# Nanobody mutations at the surface of an anti-sigma factor antagonist

The target is the anti-sigma factor antagonist of an Armatimonadota bacterium.

Target sequence: MNLRVEVDRDMPSPEMVIVRVEGEVDVYTSPRLKQEIVEQLNDGKTRIIVDLNSVEYLDSTALGVLIGGLKRARERGGDLQLICNNARILRIFEITGLTRIFQIHRSREEALAAPR

Starting nanobody, numbered sequentially along its chain: QVQLQESGGGLVQPGGSLRLSCAASGLLSPLAVRGWFRQAPGKEREFVAMIIRSVAYTDYADSVKGRFTISRDNGKNTVYLQMDSLKPEDTAVYYCAANQKPTLDWYRPEKYDSWGQGTQVTVSS

Predicted complex (target, then binder):
Amino acid sequence: MNLRVEVDRDMPSPEMVIVRVEGEVDVYTSPRLKQEIVEQLNDGKTRIIVDLNSVEYLDSTALGVLIGGLKRARERGGDLQLICNNARILRIFEITGLTRIFQIHRSREEALAAPR
Amino acid sequence: QVQLQESGGGLVQPGGSLRLSCAASGLLSPLAVRGWFRQAPGKEREFVAMIIRSVAYTDYADSVKGRFTISRDNGKNTVYLQMDSLKPEDTAVYYCAANQKPTLDWYRPEKYDSWGQGTQVTVSS
């Protein structure tokens, strides 16, 4: 199995959810991540936090899914934020300039402590 | 500093097809948004389609979904708009645009910092 997606709804507020992603997110697996984000938005979650700490690989398709998810969340007055402490994965966001768009936390604790 | 040039416009019958091209000169950032807009007489410039240069993400106005396809050739620094099943309502001047700064407001013309001169597309029997 190249991708696992786990949803954690045990959150400080009902509009929040953490979507934990493990493995490789590419053209073959990114539809599963996209589907989960869309399902959470349709379920009324407006603050989605995608945990990338167990992700081994992201390609341009994975980045597109995250950008699309952020746009969908913002259209509902919400947000999509990230958790990532992997330097190699973080560098992808830095080189592409995506750090200007996404709020990226280093840990679950940081994400849950952040306002909004 | 980025200059954009459209080509490929013309006159076509309803149901026909055209392919627009937009060549860019100058350096574009990895997240540069390349977009197509159109303006019919007496109307405001409206969003048609966008693609992000280095990310597999596209979006379209509802009125063109399923009929228009945006694509890119980064080696030629060019984006394309394949327009199929053209309708008289598609008649407009088509502009390509580019925005070097990442944004989610790609449907808003004021967010783009570079524009082409426009190419006329006329769909008439």

All structures and changes in binding described here come from computation, not from measurement.

## The binding loops

The first trial makes four mutations in the nanobody's binding loops: Leu28Ile in CDR1, Tyr57Phe in CDR2, and Lys101Glu and Asp105Tyr in CDR3. The starting design cannot be placed reliably on the target, so the original contacts are unknown. Predicted binding is reduced. The variant has no dependable pose to explain why, and the starting design remains the parent, the best design so far on which each trial builds.

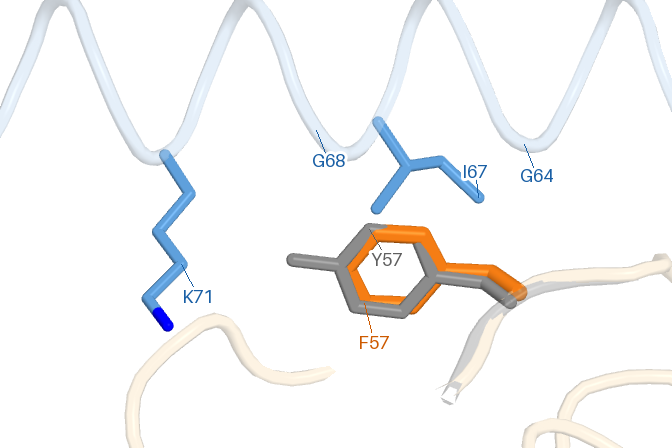
Tyr57Phe beside target Gly64, Ile67, Gly68 and Lys71, with the old side chain gray, the new one orange and target residues blue. Throughout, dashed lines are the polar contacts of just the one model drawn; the text counts only contacts that most of the models share.

The second trial combines Leu31Ile, Ala56Val, Asp59Glu and Leu104Tyr, again at positions without known partners. Predicted binding is essentially unchanged. The pose stays uncertain, and none of the mutations is kept.

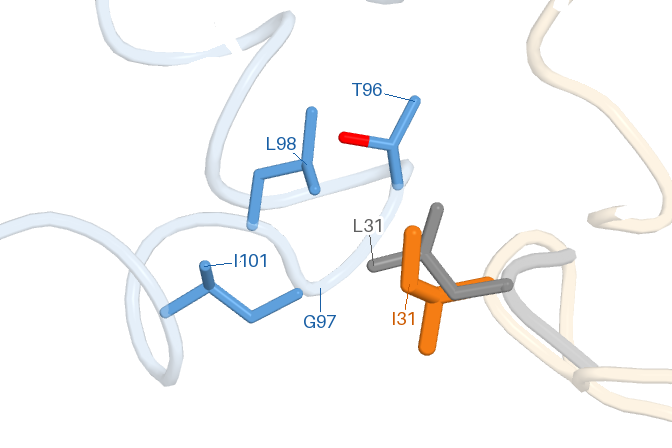
Leu31Ile near target Thr96, Gly97, Leu98 and Ile101.

The third trial pairs Ala56Val in CDR2 with Leu104Met in CDR3, on the same unplaced parent. Predicted binding is improved, and the variant becomes the parent. A defined interface now appears. Binder Val56 rests against target Ser60 and Thr61 and shares a backbone-to-backbone hydrogen bond with Ser60, while Met104 lies against target Leu70, Lys71 and Ile101. Flexible, unbranched methionine may fit this largely nonpolar patch better than leucine or tyrosine, although the trial does not separate the two mutations.

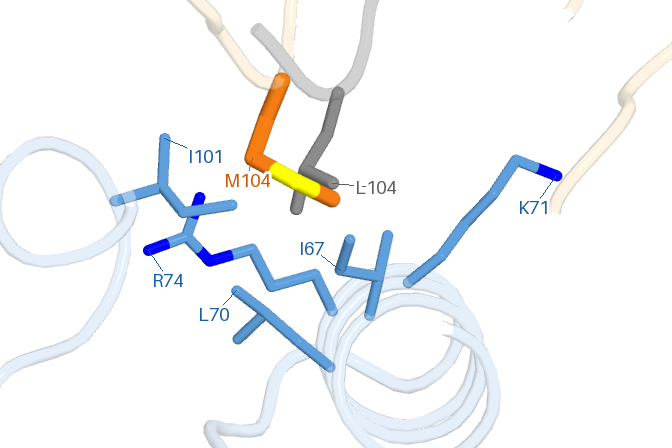
Leu104Met among target Ile67, Leu70, Lys71, Arg74 and Ile101.

## CDR2 and CDR3 against the target helices

Ile52Val, the fourth trial, shortens a CDR2 side chain that only grazes target Ile67. The mutation is expected to reduce affinity and is discarded. The variant loses its defined pose, which suggests that the extra carbon of isoleucine matters, either in reaching the helix or in supporting the loop.

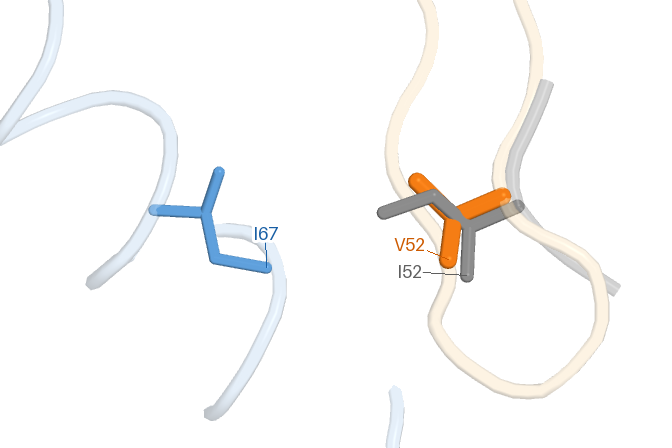
Ile52Val next to target Ile67.

The fifth trial introduces Lys101Gln and Pro102Val in CDR3. The lysine has no consistent partner, and the proline brushes target Gly97, Arg100 and Ile101. The pair is predicted to be harmless but brings no clear gain, so the parent stands. Binder Gln101 now lies against target Arg100, and Val102 hydrogen-bonds to that arginine through its backbone while touching target Ile101. Binder Met104 loses its own contact with Ile101, so gains and losses may cancel.

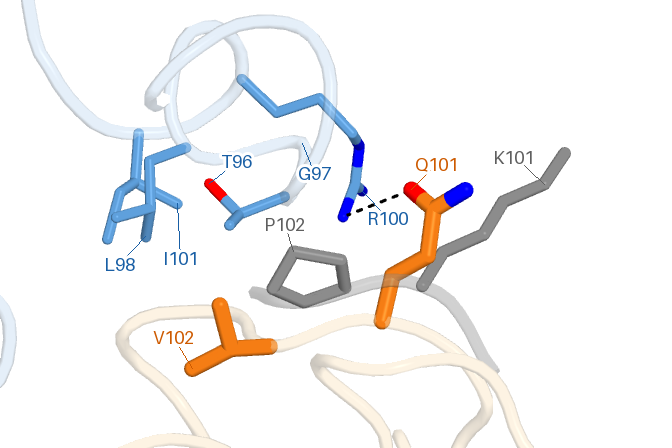
Pro102Val and Lys101Gln facing target Gly97, Leu98, Arg100 and Ile101.

In the sixth trial, Tyr57Lys replaces a ring lying over target Gly64, Ile67 and Gly68, and Met104Gln replaces the side chain against target Leu70, Lys71 and Ile101. Predicted binding is far weaker, and both are dropped. No reliable pose remains. Glycines leave a flat stretch of helix that an aromatic ring can cover, and glutamine is much more polar than methionine, so either mutation could spoil nonpolar packing.

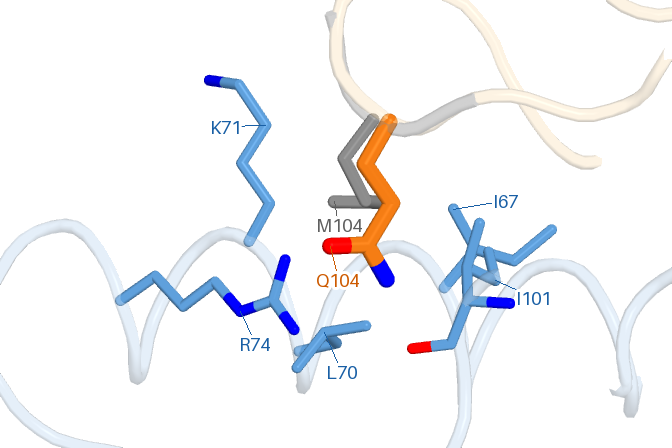
Met104Gln, overlaid on the parent's pose, with target Leu70, Lys71 and Ile101.

The seventh trial repeats Met104Gln, this time with Asp59Gln, which removes the charge that forms a salt bridge to target Lys71. This combination is expected to hurt greatly and is not kept. The nanobody again cannot be placed. The shared mutation casts suspicion on a polar residue at position 104, but the loss of the salt bridge could also be responsible.

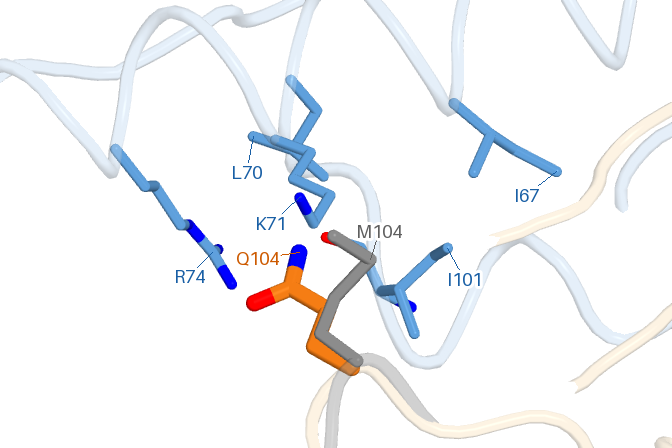
Met104Gln, superimposed on the parent's pose, beside target Ile67, Leu70, Lys71 and Ile101.

Ser54Ala and Tyr57Val make up the eighth trial. The serine lightly touches target Ser60, and the tyrosine covers the helix around target Gly64 and Gly68. Predicted binding is sharply reduced, leaving the parent in place. With no trustworthy pose, one plausible reading is that valine is too short to replace the ring, though a cost from Ser54Ala cannot be excluded.

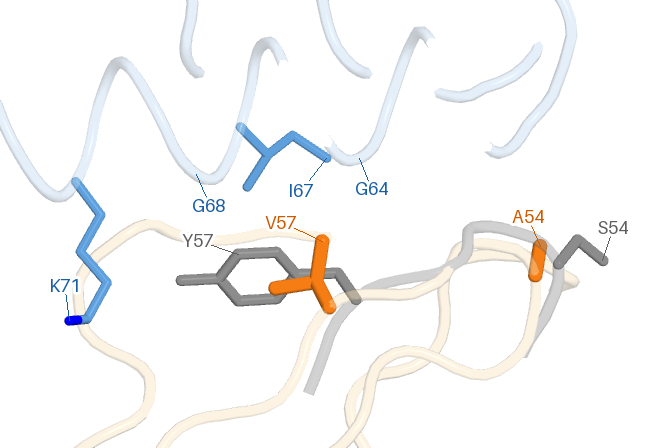
Tyr57Val and Ser54Ala, with target Gly64, Ile67, Gly68 and Lys71.

The ninth trial combines Leu31Ser, at a CDR1 residue resting on target Thr96 and Leu98, with Tyr57Arg over the same glycine patch. The mutations are predicted to be very harmful and are set aside. The pose becomes uncertain. Serine offers little nonpolar surface, and arginine would put a positive charge near target Lys71 in place of the ring; either could explain the decline.

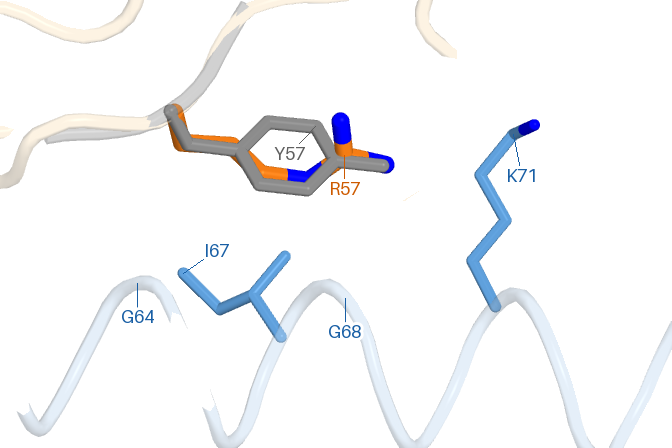
Tyr57Arg, overlaid on the parent's pose, with target Gly64, Ile67, Gly68 and Lys71.

The tenth trial brings together Ser54Leu, Gln100Phe, Lys101Gln and Pro102Val. In the parent, Ser54 grazes target Ser60, Pro102 brushes target Gly97, Arg100 and Ile101, and the other two residues have no steady partner. The set is expected to enhance affinity greatly, and all four mutations are carried forward.

Binder Leu54 now sits against target Thr96, while Leu31 loses its contacts with Thr96 and Leu98. Binder Gln101 touches and hydrogen-bonds to target Arg100, Val102 meets target Ile101, and Phe100 makes no lasting contact. Because the mutations at 101 and 102 are neutral as a pair, the gain probably requires Ser54Leu, Gln100Phe or both. Leucine may add nonpolar packing on the threonine methyl group, and phenylalanine may influence the shape of CDR3.

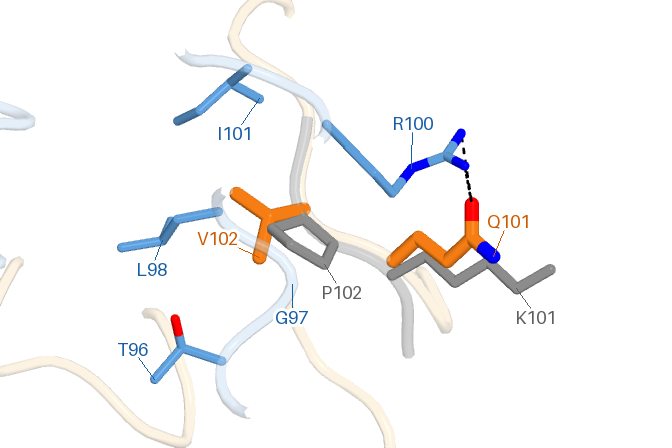
Pro102Val and Lys101Gln alongside target Thr96, Gly97, Leu98, Arg100 and Ile101.

## CDR1 and the edge of the interface

The eleventh trial, Val33Ile, enlarges a CDR1 residue that has no stable contact with the target. Predicted binding is stronger, and the mutation joins the parent. Isoleucine has no steady partner either, but binder Asp59 now nestles against target Lys71, its salt-bridge partner. The benefit may therefore be indirect, arising from packing within the nanobody.

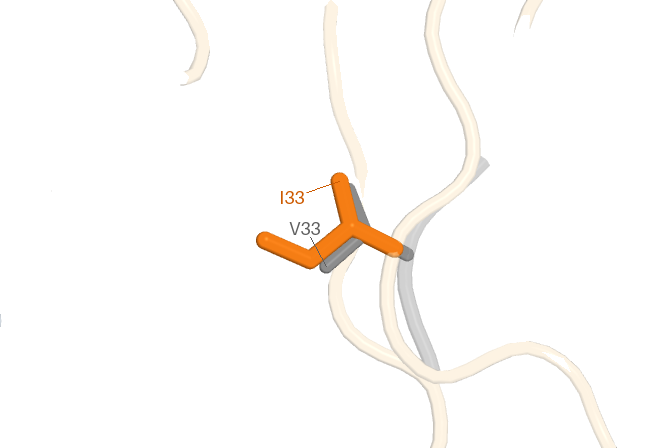
Val33Ile, with no target residue close enough to be drawn.

In the twelfth trial, Pro30Arg in CDR1 and Lys111Glu in CDR3 alter two more residues without steady target contacts. Together they are expected to help, and both are retained. Neither new side chain engages the target consistently, so the contacts do not explain the gain.

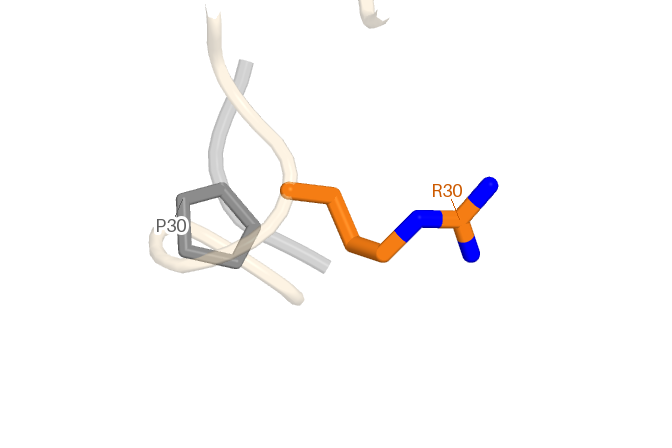
Pro30Arg, with no target residue near enough to appear.

## The CDR2 and CDR3 contact surface

The thirteenth trial makes Val55Leu and Val102Tyr. Binder Val55 sits among target Leu63, Ile67 and Thr96, and Val102 lies against target Leu98 and Ile101. Predicted binding is much weaker, so both valines stay. The variant has no reliable pose. Both replacements are larger, which suggests that at least one of these sites has little spare room.

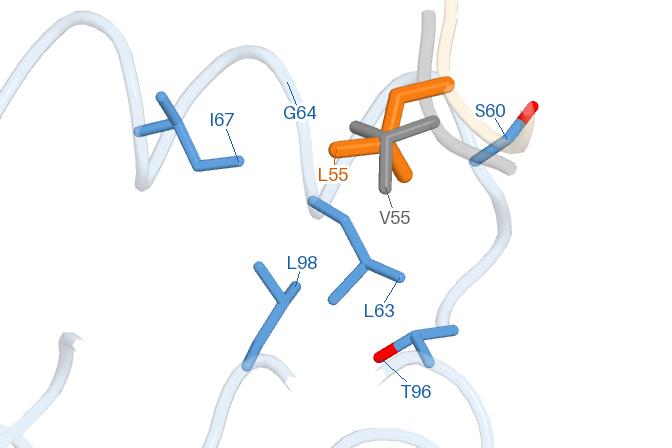
Val55Leu among target Leu63, Gly64, Ile67, Thr96 and Leu98.

Val56Asn, the fourteenth trial, changes the residue that touches target Ser60 and Thr61 and bonds to the Ser60 backbone. It is predicted to be harmful and is not adopted. Asparagine keeps the hydrogen bond and packing with Ser60 but loses Thr61. CDR3 contacts also shift: Gln101 touches target Gly97 and hydrogen-bonds to Thr99, while Val102 exchanges its contact with target Ile101 for a backbone hydrogen bond to Gly97. The cost may come from partly burying a polar amide, or from this rearrangement.

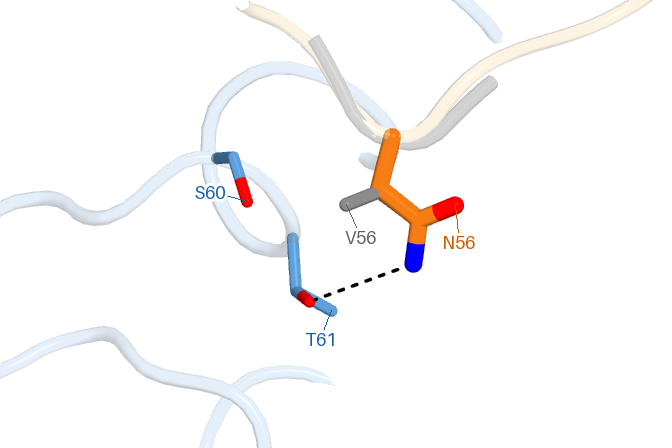
Val56Asn beside target Ser60 and Thr61.

The fifteenth trial pairs Leu54Phe, at the contact with target Thr96, and Gln101Leu, at the contact with target Arg100. Affinity is expected to fall steeply, and the parent is retained. Both new residues keep those partners, but binder Val55 no longer reaches Thr96. The phenyl ring may crowd its neighbor, or leucine may suit the charged arginine less well than glutamine does.

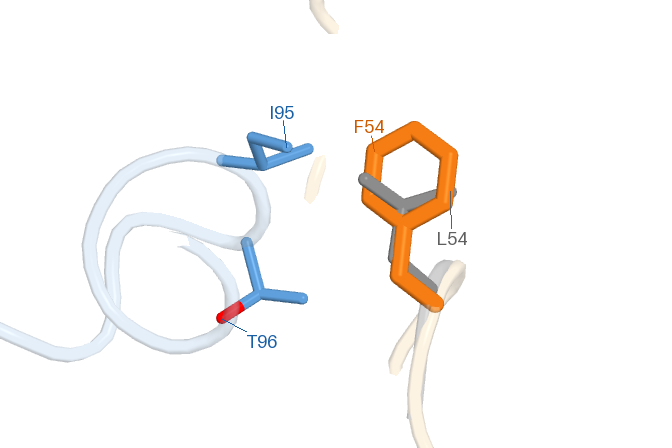
Leu54Phe near target Ile95 and Thr96.

In the sixteenth trial, Val55Arg and Val102Arg replace the valines facing target Leu63, Ile67 and Thr96, and target Leu98 and Ile101, respectively. Predicted binding is greatly reduced, and neither is kept. The complex loses its defined arrangement. Long, charged side chains probably fit poorly on these nonpolar patches, and binder Arg102 might also be repelled by target Arg100.

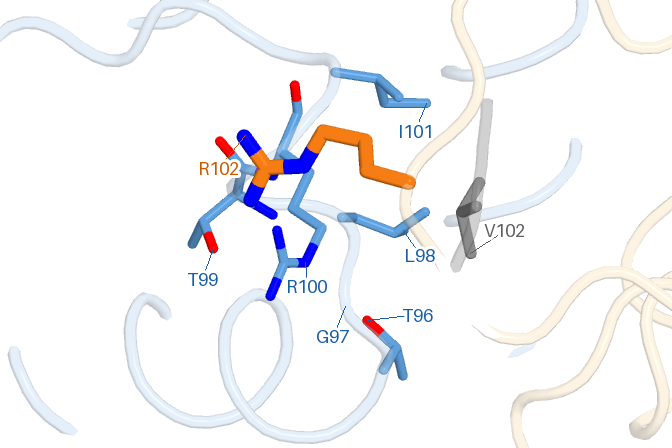
Val102Arg, overlaid on the parent's pose, with target Leu98, Arg100 and Ile101.

The seventeenth trial combines Tyr57Trp, over target Gly64, Ile67 and Gly68, with Thr103Tyr, at a residue that just reaches target Ile101. The pair is expected to hurt severely and is discarded. No dependable pose is found. Tryptophan may be too bulky despite being aromatic, or tyrosine at 103 may disturb the neighboring CDR3 contacts.

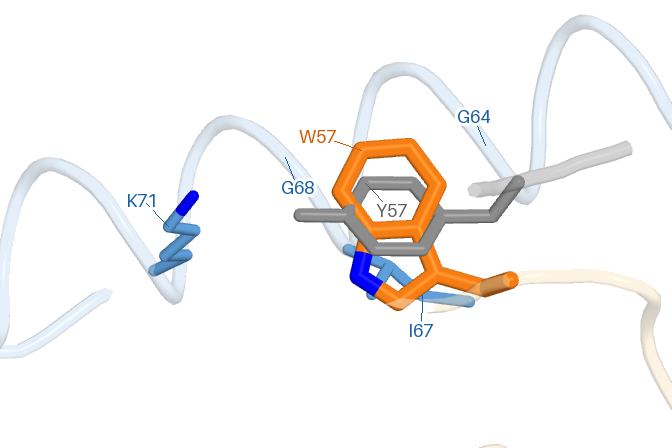
Tyr57Trp over target Gly64, Ile67, Gly68 and Lys71.

Val56Gly, the eighteenth trial, removes the side chain lying against target Ser60 and Thr61. Predicted binding is about the same, and the parent keeps its valine. Glycine makes no steady contact, but binder Met104 gains target Arg74, and Val102 trades target Leu98 for Gly97. The contacts at 56 thus seem dispensable or readily offset, so the asparagine penalty is unlikely to reflect lost Thr61 packing alone.

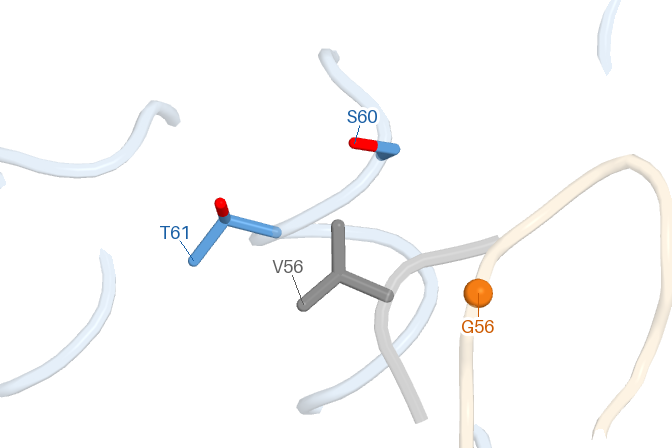
Val56Gly beside target Ser60 and Thr61.

## The interface as a whole

The best design is the one from the twelfth trial, carrying Pro30Arg, Val33Ile, Ser54Leu, Ala56Val, Gln100Phe, Lys101Gln, Pro102Val, Leu104Met and Lys111Glu. Its predicted binding is far stronger than that of the starting design, and its interface is modelled with confidence.

Final sequence: QVQLQESGGGLVQPGGSLRLSCAASGLLSRLAIRGWFRQAPGKEREFVAMIIRLVVYTDYADSVKGRFTISRDNGKNTVYLQMDSLKPEDTAVYYCAANFQVTMDWYRPEEYDSWGQGTQVTVSS

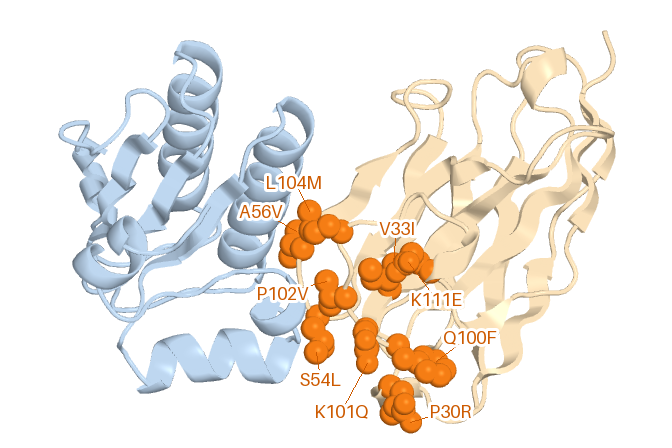
The whole final complex, with the target pale blue, the binder pale orange and side chains that differ from the start as orange spheres.

The predictions favor a binder that covers the target's helices with closely sized, mostly nonpolar side chains. In CDR2, this means isoleucine at 52 against target Ile67, leucine at 54 on Thr96, compact valine at 55 among Leu63, Ile67 and Thr96, and tyrosine at 57 over Gly64 and Gly68. In CDR3, it means valine at 102 against target Leu98 and Ile101, and flexible methionine at 104 among Ile67, Leu70, Lys71 and Ile101. Binder Trp106 also lies on target Ile67 and Lys71, although no trial tests it. Polar residues meet the target's positive charges, with Asp59 at Lys71 and Gln101 at Arg100. Positions without direct contact also count, as the preference for isoleucine at 33 shows.

The predictions disfavor valine at 52 and asparagine at 56, although 56 tolerates glycine. They also argue against replacing Tyr57, placing larger or charged residues at 55 and 102, using glutamine at 104, and combining phenylalanine at 54 with leucine at 101. These latter cautions are less certain for any one position, because each comes from mutations made together.